The target was sex-regulated protein janus-B from ticks (Ixodoidea), or possibly one domain of it: MCSVTAALNNIADVNLEVGRSRYVLIKAYEKEDEDSYKYIVRGSVLAANHTEVYDKEQAALKAAGLESECVGGGYIIHLPDTKELKVYGNSQTYGKADHAKATEILKKQYPTYSSITWSNDVIV

The starting binder was an antibody Fv: VH: EVQLVQSGAEVKKPGASVKVSCKASGYTFNVYDIHWVRQAPGQGLEWIGGIIPKYGTTKYRQKFQGRVTMTADTSTSTVYMELSSLRSEDTAVYYCARGPFNTVGVFQDFLFPVWGQGTLVTVSS VL: DVQVTQSPSSLSASVGDRVTITCRSSQSLSDGDDDDGLSWYLHKPGKAPQLLIYEASLRVSGVPDRFSGSGSGTDFTLTISSLQPEDFATYYCMQYDGDSATFGQGTKVEIK

Co-folded model of the target and the binder:
């Protein structure tokens, strides 16, 4: 992890709804120092497309004084009742996220989950 | 592995009803959509409707409204499609297909990566 | 409801040919710049249909890269860059919008 400022530390690493979400992988960084960054995961069940998910988060990050770049997208199935996460799919606009990276972020956020996996399949 | 296994072929007379079953395995049954698609001889694919088993939510193509009923039995992981007032035009192969994960309770995306083997329904006098 | 029209209804082609099939909807179903509600299926007699392409351009895992989808809004294309013997089948586009799914009438690809 690069040097993390108070602004970067204050934004959540994961914000993800229960169920099947369109998700984006976002590089959030300091306006004046691109070496101060982290990757975050954001997902929304009711979003109609990946642009909607990212645009909302970009606006929130700018309000927090941060810059960002969407580095890909896909889908996440989040099942807290069985403690499972499944990361898969693609985004037409942003391309396929590095699902392995997203999965590592999710594993840190949900250390008690029994299954956190990723796949290139359309529906898991 | 995800599988959908359908009931066997049916021969019916006009005016009767038919009930086709679709038994699912290899996944958590009630949180995925199940849809029905048919193909009449010499015709293309036609979506009939779908069901979200966890909620019992159904949606039917308008031309089938009033003649089709879809139900789910979570204890046996089986979806049923019943089509009533059969006509000769209802002669077709009927497929069930698994749709997307759905714990929202409303239909969103219609994608069918997994299909049953099909059930021939013949309507003749 | 949305009307979906494929073109052509049938075509004859040889192994190795580039094949292009178009699909036109009566109205745009795109809610933004991506995730168009259009998919492509392959169907052979006696077999269940097979999903090839979803969201207009995204290939399902295991589908050969000779299959590609493109387009947005109302006009969509499936391209097979080099036709193989196993590709002779009927192809369907399907459009969806959260309320219903509508298949095109199909395009039969036959051996020349």
């Amino acid at each position: 992890m690069c040097s993390v400022t108070a602004a970067l530390n204050n934004i959540a690493d994961v914000n993800l709804e229960v169920g099947r979400s369109r998700y984006v992988l976002i590089k959030a960084y300091e306006k004046e120092d691109e070496d101060s960054y982290k990757y975050i995961v954001r997902g929304s069940v009711l979003a109609a497309n990946h642009t909607e998910v990212y645009d909302k988060e970009q606006a929130a990050l700018k309000a927090a004084g941060l810059e960002s770049e969407c580095v890909g997208g896909g889908y996440i199935i989040h099942l807290p009742d069985t403690k499972e996460l499944k990361v898969y799919g693609n985004s037409q606009t942003y391309g396929k996220a590095d699902h392995a990276k997203a999965t590592e972020i999710l594993k840190k956020q949900y250390p008690t989950y029994s299954s956190i996996t990723w796949s290139n399949d359309v529906i898991v | 592995e995800v599988q959908l296994v359908q009931s066997g072929a049916e021969v019916k007379k006009p005016g009767a009803s038919v009930k086709v079953s679709c038994k699912a395995s290899g996944y958590t049954f009630n949180v995925y959509d199940i849809h029905w698609v048919r193909q009449a001889p010499g015709q293309g694919l036609e979506w009939i409707g779908g069901i979200i088993p966890k909620y019992g939510t159904t949606k039917y193509r308008q031309k089938f409204q009033g003649r089709v009923t879809m139900t789910a039995d979570t204890s046996t992981s089986t979806v049923y499609m019943e089509l009533s007032s059969l006509r000769s035009e209802d002669t077709a192969v009927y497929y069930c297909a698994r749709g997307p994960f759905n714990t929202v309770g409303v239909f969103q995306d219609f994608l069918f990566p997994v299909w049953g083997q099909g059930t021939l329904v013949t309507v003749s006098s | 409801d949305v009307q979906v029209t494929q073109s052509p209804s049938s075509l004859s082609a040889s192994v190795g040919d580039r094949v292009t099939i178009t699909c036109r909807s009566s109205q745009s179903l795109s809610d933004g710049d991506d995730d168009d509600g259009l998919s492509w299926y392959l169907h052979k007699p006696g077999k269940a249909p097979q999903l090839l392409i979803y969201e207009a351009s995204l290939r399902v895992s295991g589908v050969p890269d000779r299959f590609s989808g493109s387009g947005s809004g109302t006009d969509f294309t499936l391209t097979i860059s080099s036709l193989q013997p196993e590709d002779f089948a009927t192809y369907y586009c399907m459009q969806y919008d959260g309320d219903s799914a509508t298949f095109g009438q199909g395009t039969k690809v036959e051996i020349k």

Numbering runs sequentially along each chain. Binder residues carry the prefix VH or VL, and all others are the target's. Every structure here was predicted, and every outcome was computed from those structures rather than measured.

The site combined strand residues (R20, R22, Y75, I77, L79), a helical stretch (H50, T51) and loops around N49, Q92 and the C-terminal tail, N120 to V124. At the start, CDR-H3 lay against R20, I77 and L79, CDR-L1 met the N49 and Q92 regions, and CDR-L2 reached the tail. Each variant was compared with the incumbent, the best design up to that point.

VL D31G removed a CDR-L1 aspartate that only grazed A48 and N49. Our model suggested that it greatly enhanced recognition of the target, and the variant became the incumbent. The glycine backbone formed a hydrogen bond to N49, and VL D34 gained one to the backbone of T51. Glycine allows backbone angles that other residues disfavor, which may have let the loop settle more closely.

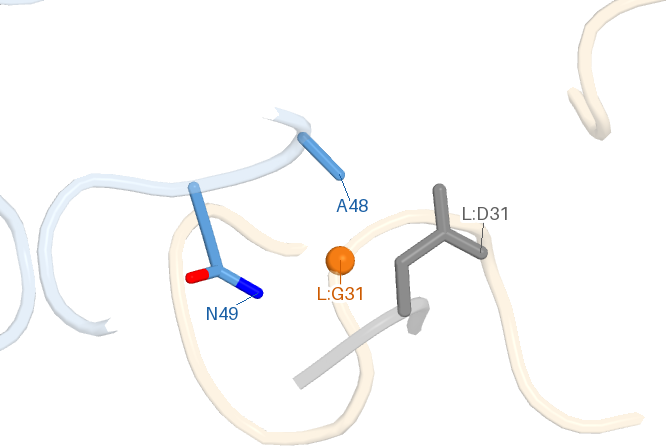
VL D31G is shown near A48 and N49, with the old side chain gray, the new residue orange and target residues blue. The close-ups each come from a single predicted structure, whose polar contacts are dashed; the description keeps to bonds found in a majority of the models.

VL D33L replaced a nearby aspartate that had only marginal contact with Q92. With this leucine introduced, binding was predicted to weaken, and the incumbent stayed. The leucine rested against N49 and VL D34 gained packing on T93, but hydrogen bonds from VL G31 to N49 and from VL D34 to the T93 backbone were lost. The added packing apparently did not repay the disturbance to this polar network.

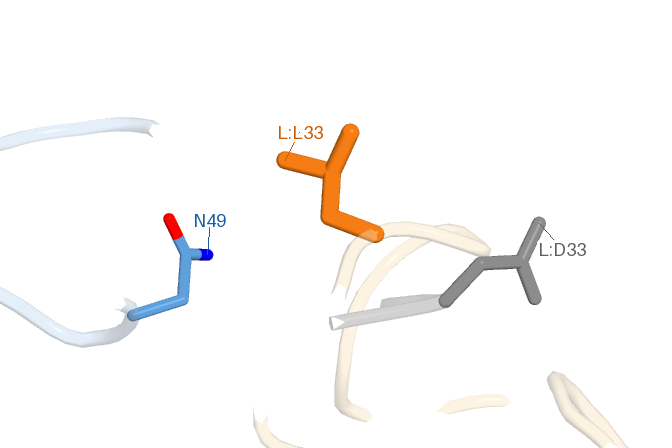
VL D33L is shown beside N49.

VL D34H changed an aspartate that lay against N49 and T51 and hydrogen-bonded to the backbones of H50, T51 and T93, as well as the threonine side chains. Relative to the incumbent, it made a poorer predicted binder and was dropped. Histidine merely leaned on A48, while the backbones of VL G31 and VL D35 lost their bonds to N49 and Q92. A bulky ring probably could not reproduce the bonding geometry of a compact carboxylate.

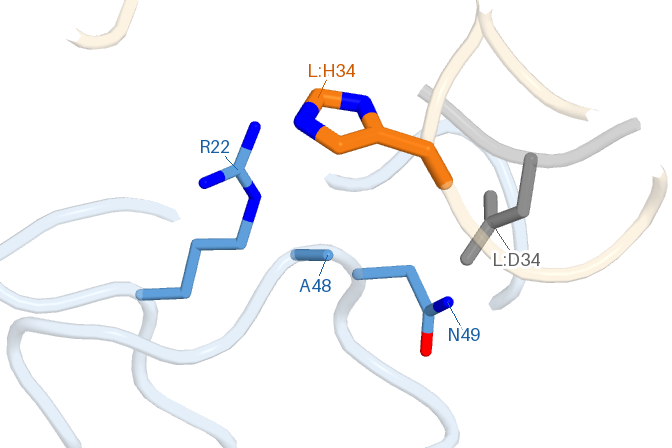
VL D34H is shown with R22, A48 and N49, the old binder laid onto the new pose.

VH P100S replaced a CDR-H3 proline that sat against R20. The substitution sharply reduced predicted affinity and was not kept. Serine found no stable partner. VH R98 and VH V104 gained contact with V124 and V45, respectively, but CDR-L1 lost hydrogen bonds to N49 and T51. Proline may have supplied both a packing surface and a backbone restraint that helped position the whole Fv.

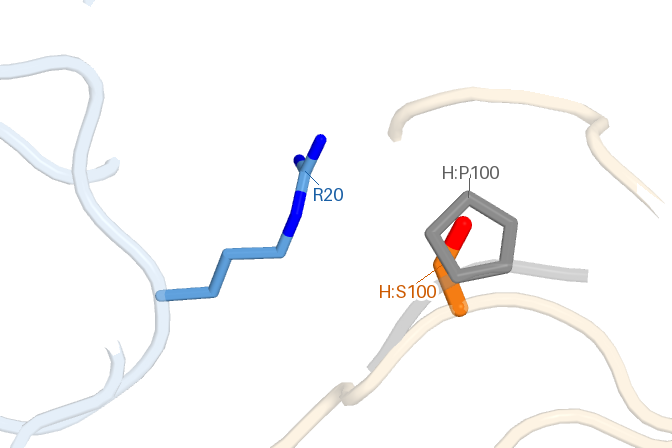
VH P100S is shown beside R20.

VL D34N put an amide in place of the carboxylate that bonded to H50, T51 and T93. When this change was made, modelled binding went down steeply, so the aspartate stayed. Asparagine kept hydrogen bonding only to T51. Because the two residues are nearly the same size, the result suggested a need for negative charge, or for oxygen acceptors on both branches of the side chain.

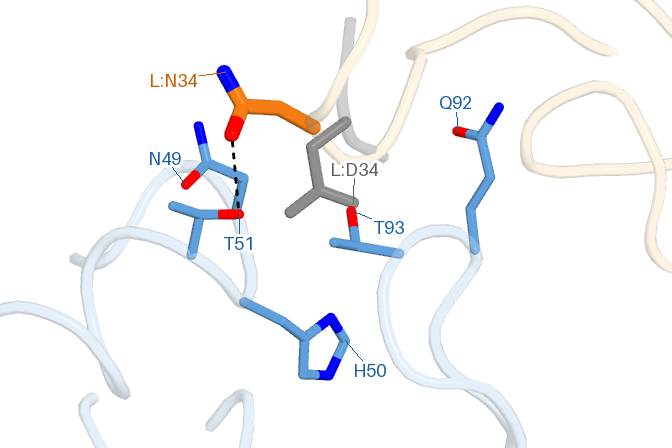
VL D34N is shown among N49, H50, T51, Q92 and T93.

VL Y54S shortened a framework tyrosine that rested on V122 in the tail. Predicted affinity was severely compromised, and the variant was set aside. Serine scarcely reached V122. Packing of VH P100 on R20 and VL L58 on S91 also disappeared, as did the VL G31 bond to N49, despite new CDR-H3 contacts with V45 and V124. The ring seemed to support the seating of the binder beyond its immediate partner.

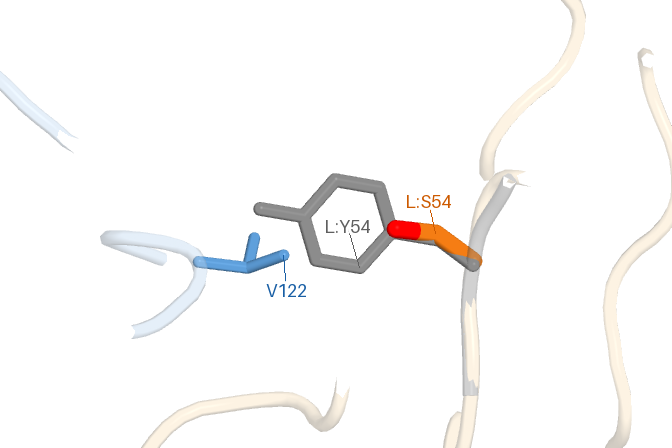
VL Y54S is shown beside V122, with the old binder superimposed on the new pose.

VL Y54R offered V122 a long, positively charged side chain in place of the same ring. Our model suggested that this strongly hindered recognition, and the tyrosine was retained. No reliable pose emerged, so contacts could not explain the result. Placing a charge against a nonpolar valine was one plausible cost.

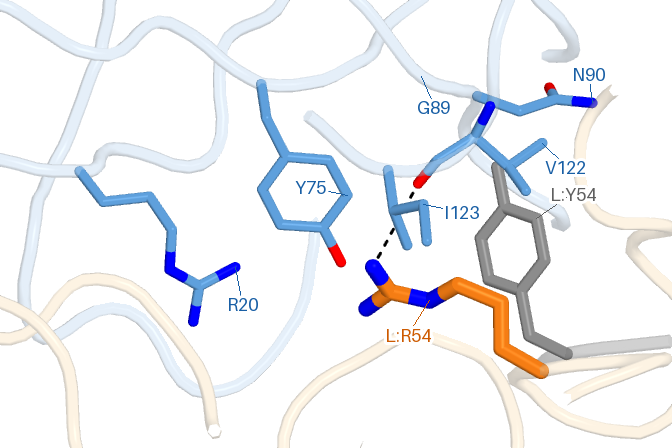
VL Y54R is shown with R20, Y75, G89, N90, V122 and I123.

VL D34T placed a branched, neutral residue where aspartate linked H50 and T51 to T93. With threonine introduced, binding was expected to weaken greatly, and the incumbent stood. The new residue only brushed N49, Q92 and T93. Neighboring backbone bonds to N49 and Q92 were lost, along with VH P100 packing on R20. A short hydroxyl side chain was apparently no substitute for the carboxylate either.

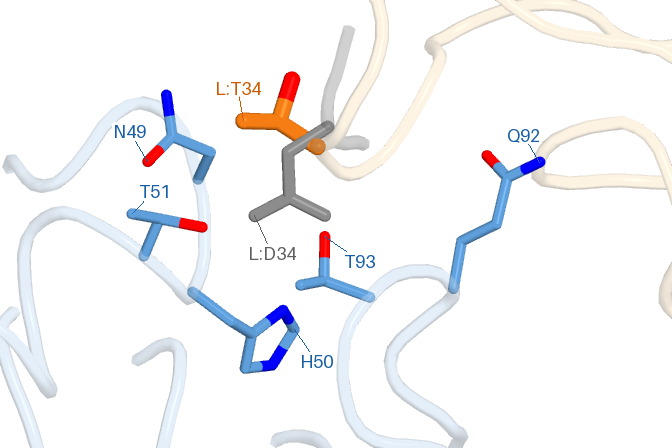
VL D34T is shown among N49, H50, T51, Q92 and T93.

VH T103L enlarged a CDR-H3 threonine that hardly reached G19. Relative to the incumbent, it made a better predicted binder and was carried forward alongside VL D31G. Leucine packed against G19, with no contact changes elsewhere. A target glycine leaves its backbone accessible, and the longer nonpolar side chain probably covered that surface more fully.

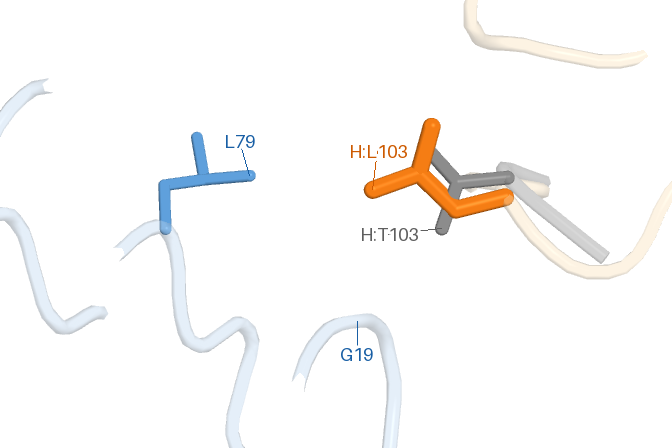
VH T103L is shown near G19 and L79.

VL D33L was then tried on this new incumbent, where the aspartate lightly touched Q92 and T93. The substitution markedly reduced computed affinity and was again discarded. This time leucine only skimmed T51, VL D34 lost its bonds to the H50 and T93 backbones, and VH P113 came away from I123. In both backgrounds, VL D33 appeared to matter indirectly, by helping to keep its neighbor in position.

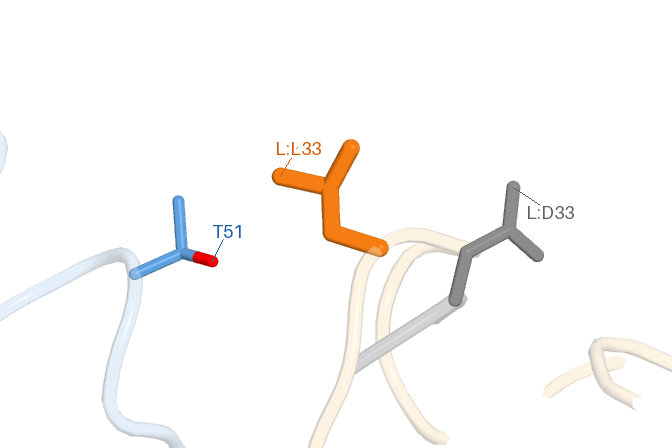
VL D33L is shown beside T51.

VL S61Y replaced a CDR-L2 serine that touched D121 and hydrogen-bonded to it. When the change was made, predicted binding went up, and this variant became the incumbent. Tyrosine gave up the hydrogen bond but lay against both N120 and D121, while VL E55 lost a salt bridge to R22. Broader coverage of the tail may have outweighed those polar losses.

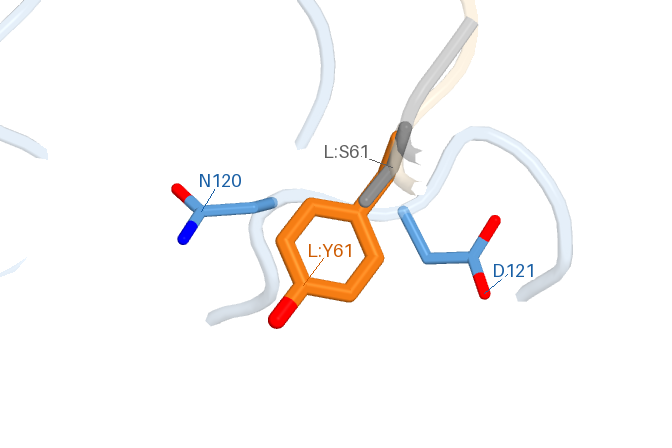
VL S61Y is shown with N120 and D121.

VL Y96M changed a CDR-L3 tyrosine that made only glancing contact with R22. Computed affinity was compromised, so the tyrosine stayed. Methionine made no lasting target contact, and VL D34 lost its bond to the T93 backbone. The ring may have braced CDR-L1, although its own target contact explained little.

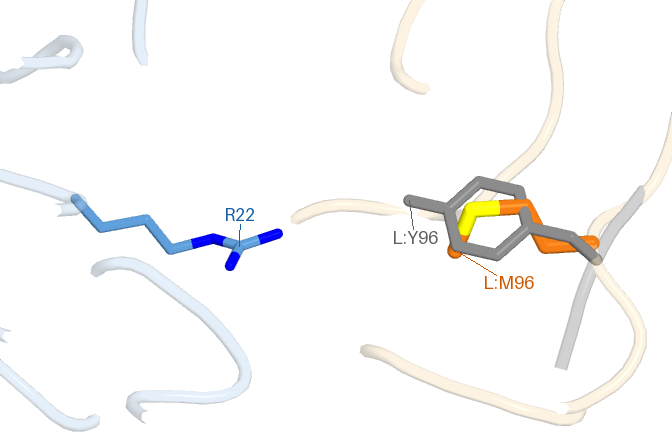
VL Y96M is shown beside R22.

VH Y32I replaced a CDR-H1 tyrosine that hydrogen-bonded to the backbone of V124. Our model suggested that it greatly hindered recognition, and it was rejected. Isoleucine, which has no hydroxyl, did not engage the target. VH F101 lost contact with G19 and R20, and VH V104 shifted from L46 to V45. New packing of VH L111 on I123 and a restored VL E55 salt bridge to R22 did not compensate. The tyrosine probably held the tail and helped position CDR-H3.

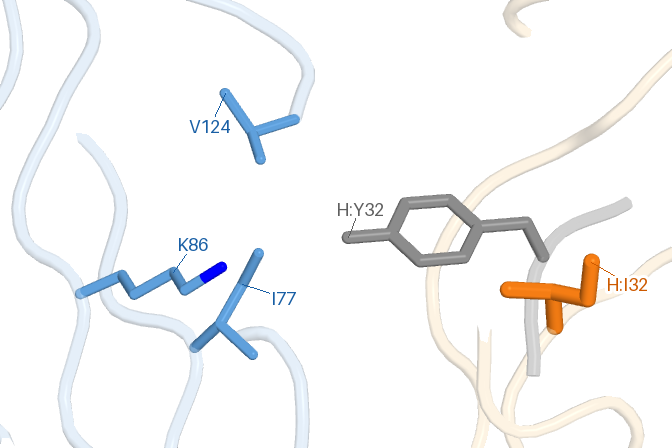
VH Y32I is shown with I77, K86 and V124.

VH F101E put a carboxylate in place of the ring that lay across G19, R20, I77 and L79. With glutamate introduced, binding was predicted to weaken drastically, and the incumbent held. The pose was too uncertain for new contacts to be read. The hydrophobic I77 and L79 likely suited a ring far better than a charge, even with R20 nearby.

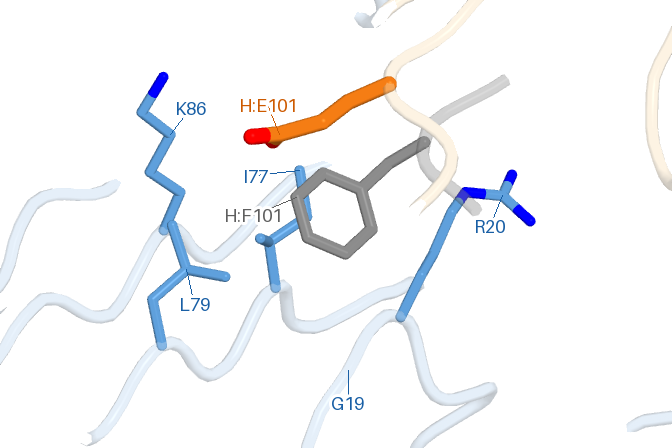
VH F101E is shown among G19, R20, I77, L79 and K86.

VL Y54V exchanged the tyrosine on V122 for a small hydrophobic residue. Relative to the incumbent, it made a poorer modelled binder and was not adopted. Valine only grazed V122 and V124. Some contacts formed elsewhere, but the VH Y32 bond to V124 was lost, as was packing of VH V114 on I123 and VL L58 on Q92. Taken with serine and arginine, this suggested that the position needed aromatic bulk, with neither length nor hydrophobicity sufficient alone.

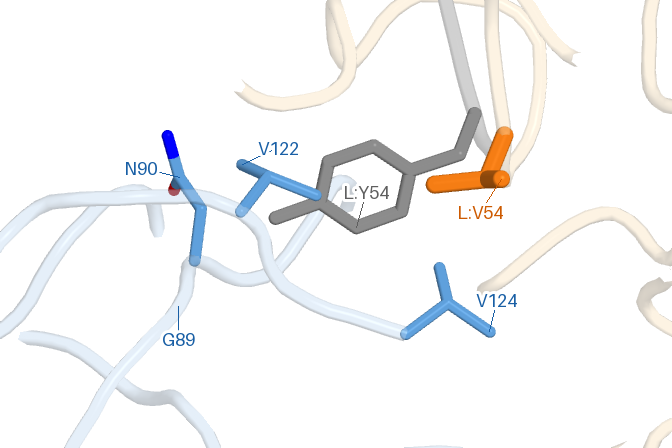
VL Y54V is shown with G89, N90, V122 and V124.

VH V114N placed a polar amide where a CDR-H3 valine rested on I123. The substitution was roughly neutral for predicted affinity, and the valine was kept. Asparagine made only faint contact with I123. VH Y32 gained packing on V124, while VH R98 lost its bond to the V124 backbone and VL Y61 left D121. The tail contacts seemed able to rearrange here at little net cost.

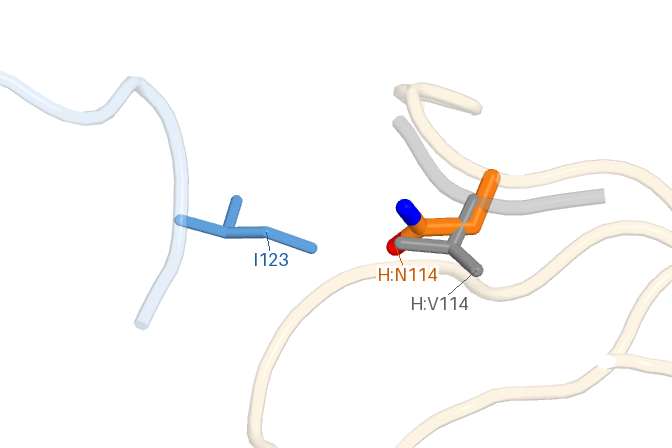
VH V114N is shown beside I123.

VL L58S trimmed a CDR-L2 leucine that lay along N90, S91 and Q92. When this change was made, computed binding stayed about level, and the incumbent remained. Serine touched N90 and hydrogen-bonded to it, while VL D36 gained packing on Q92 and VL E55 on Y75. Against this polar loop, those gains plausibly balanced the lost nonpolar surface.

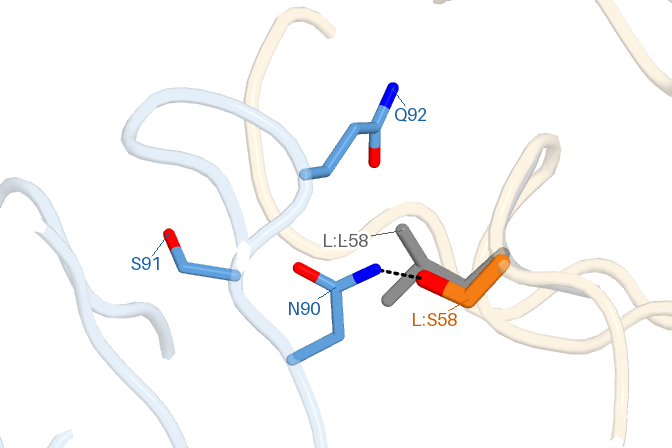
VL L58S is shown with N90, S91 and Q92.

The best design overall carried VL D31G, VH T103L and VL S61Y. It was predicted to bind far better than the start, and its interface was modelled with confidence.

Its sequence was: VH: EVQLVQSGAEVKKPGASVKVSCKASGYTFNVYDIHWVRQAPGQGLEWIGGIIPKYGTTKYRQKFQGRVTMTADTSTSTVYMELSSLRSEDTAVYYCARGPFNLVGVFQDFLFPVWGQGTLVTVSS VL: DVQVTQSPSSLSASVGDRVTITCRSSQSLSGGDDDDGLSWYLHKPGKAPQLLIYEASLRVYGVPDRFSGSGSGTDFTLTISSLQPEDFATYYCMQYDGDSATFGQGTKVEIK

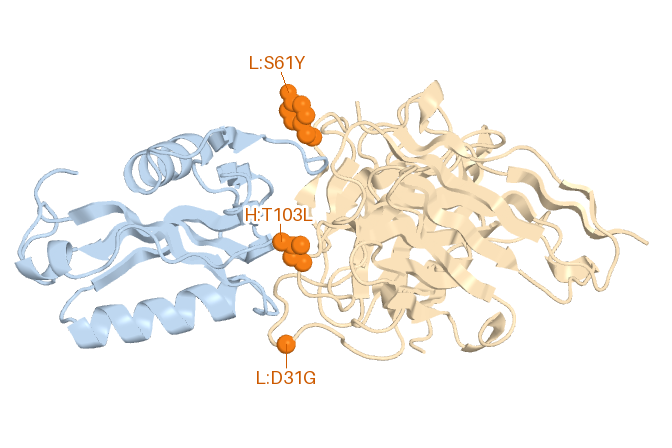
The final complex is shown with the target pale blue, the binder pale orange and the side chains that differ from the start as orange spheres.

For this target, the predictions favored a precise polar anchor combined with aromatic and nonpolar packing. The anchor was aspartate at VL 34, bonded to H50, T51 and T93 and apparently helped by glycine at VL 31, aspartate at VL 33 and tyrosine at VL 96. The surface formed by G19, R20, I77 and L79 favored proline at VH 100, phenylalanine at VH 101 and leucine at VH 103. The tail favored tyrosines: VL Y54 on V122, VL Y61 on N120 and D121, and VH Y32 bonded to V124. Salt bridges from VH D109 to R20 and R22, and from VL D35 to R22, were present in both the starting and final models, but those positions were never varied.

VH 114 and VL 58 each tolerated the polar replacement tried. The predictions argued against replacing the anchoring carboxylate even with its amide, placing leucine just before it, removing the proline or the aromatic rings, and introducing charge at VH 101 or VL 54.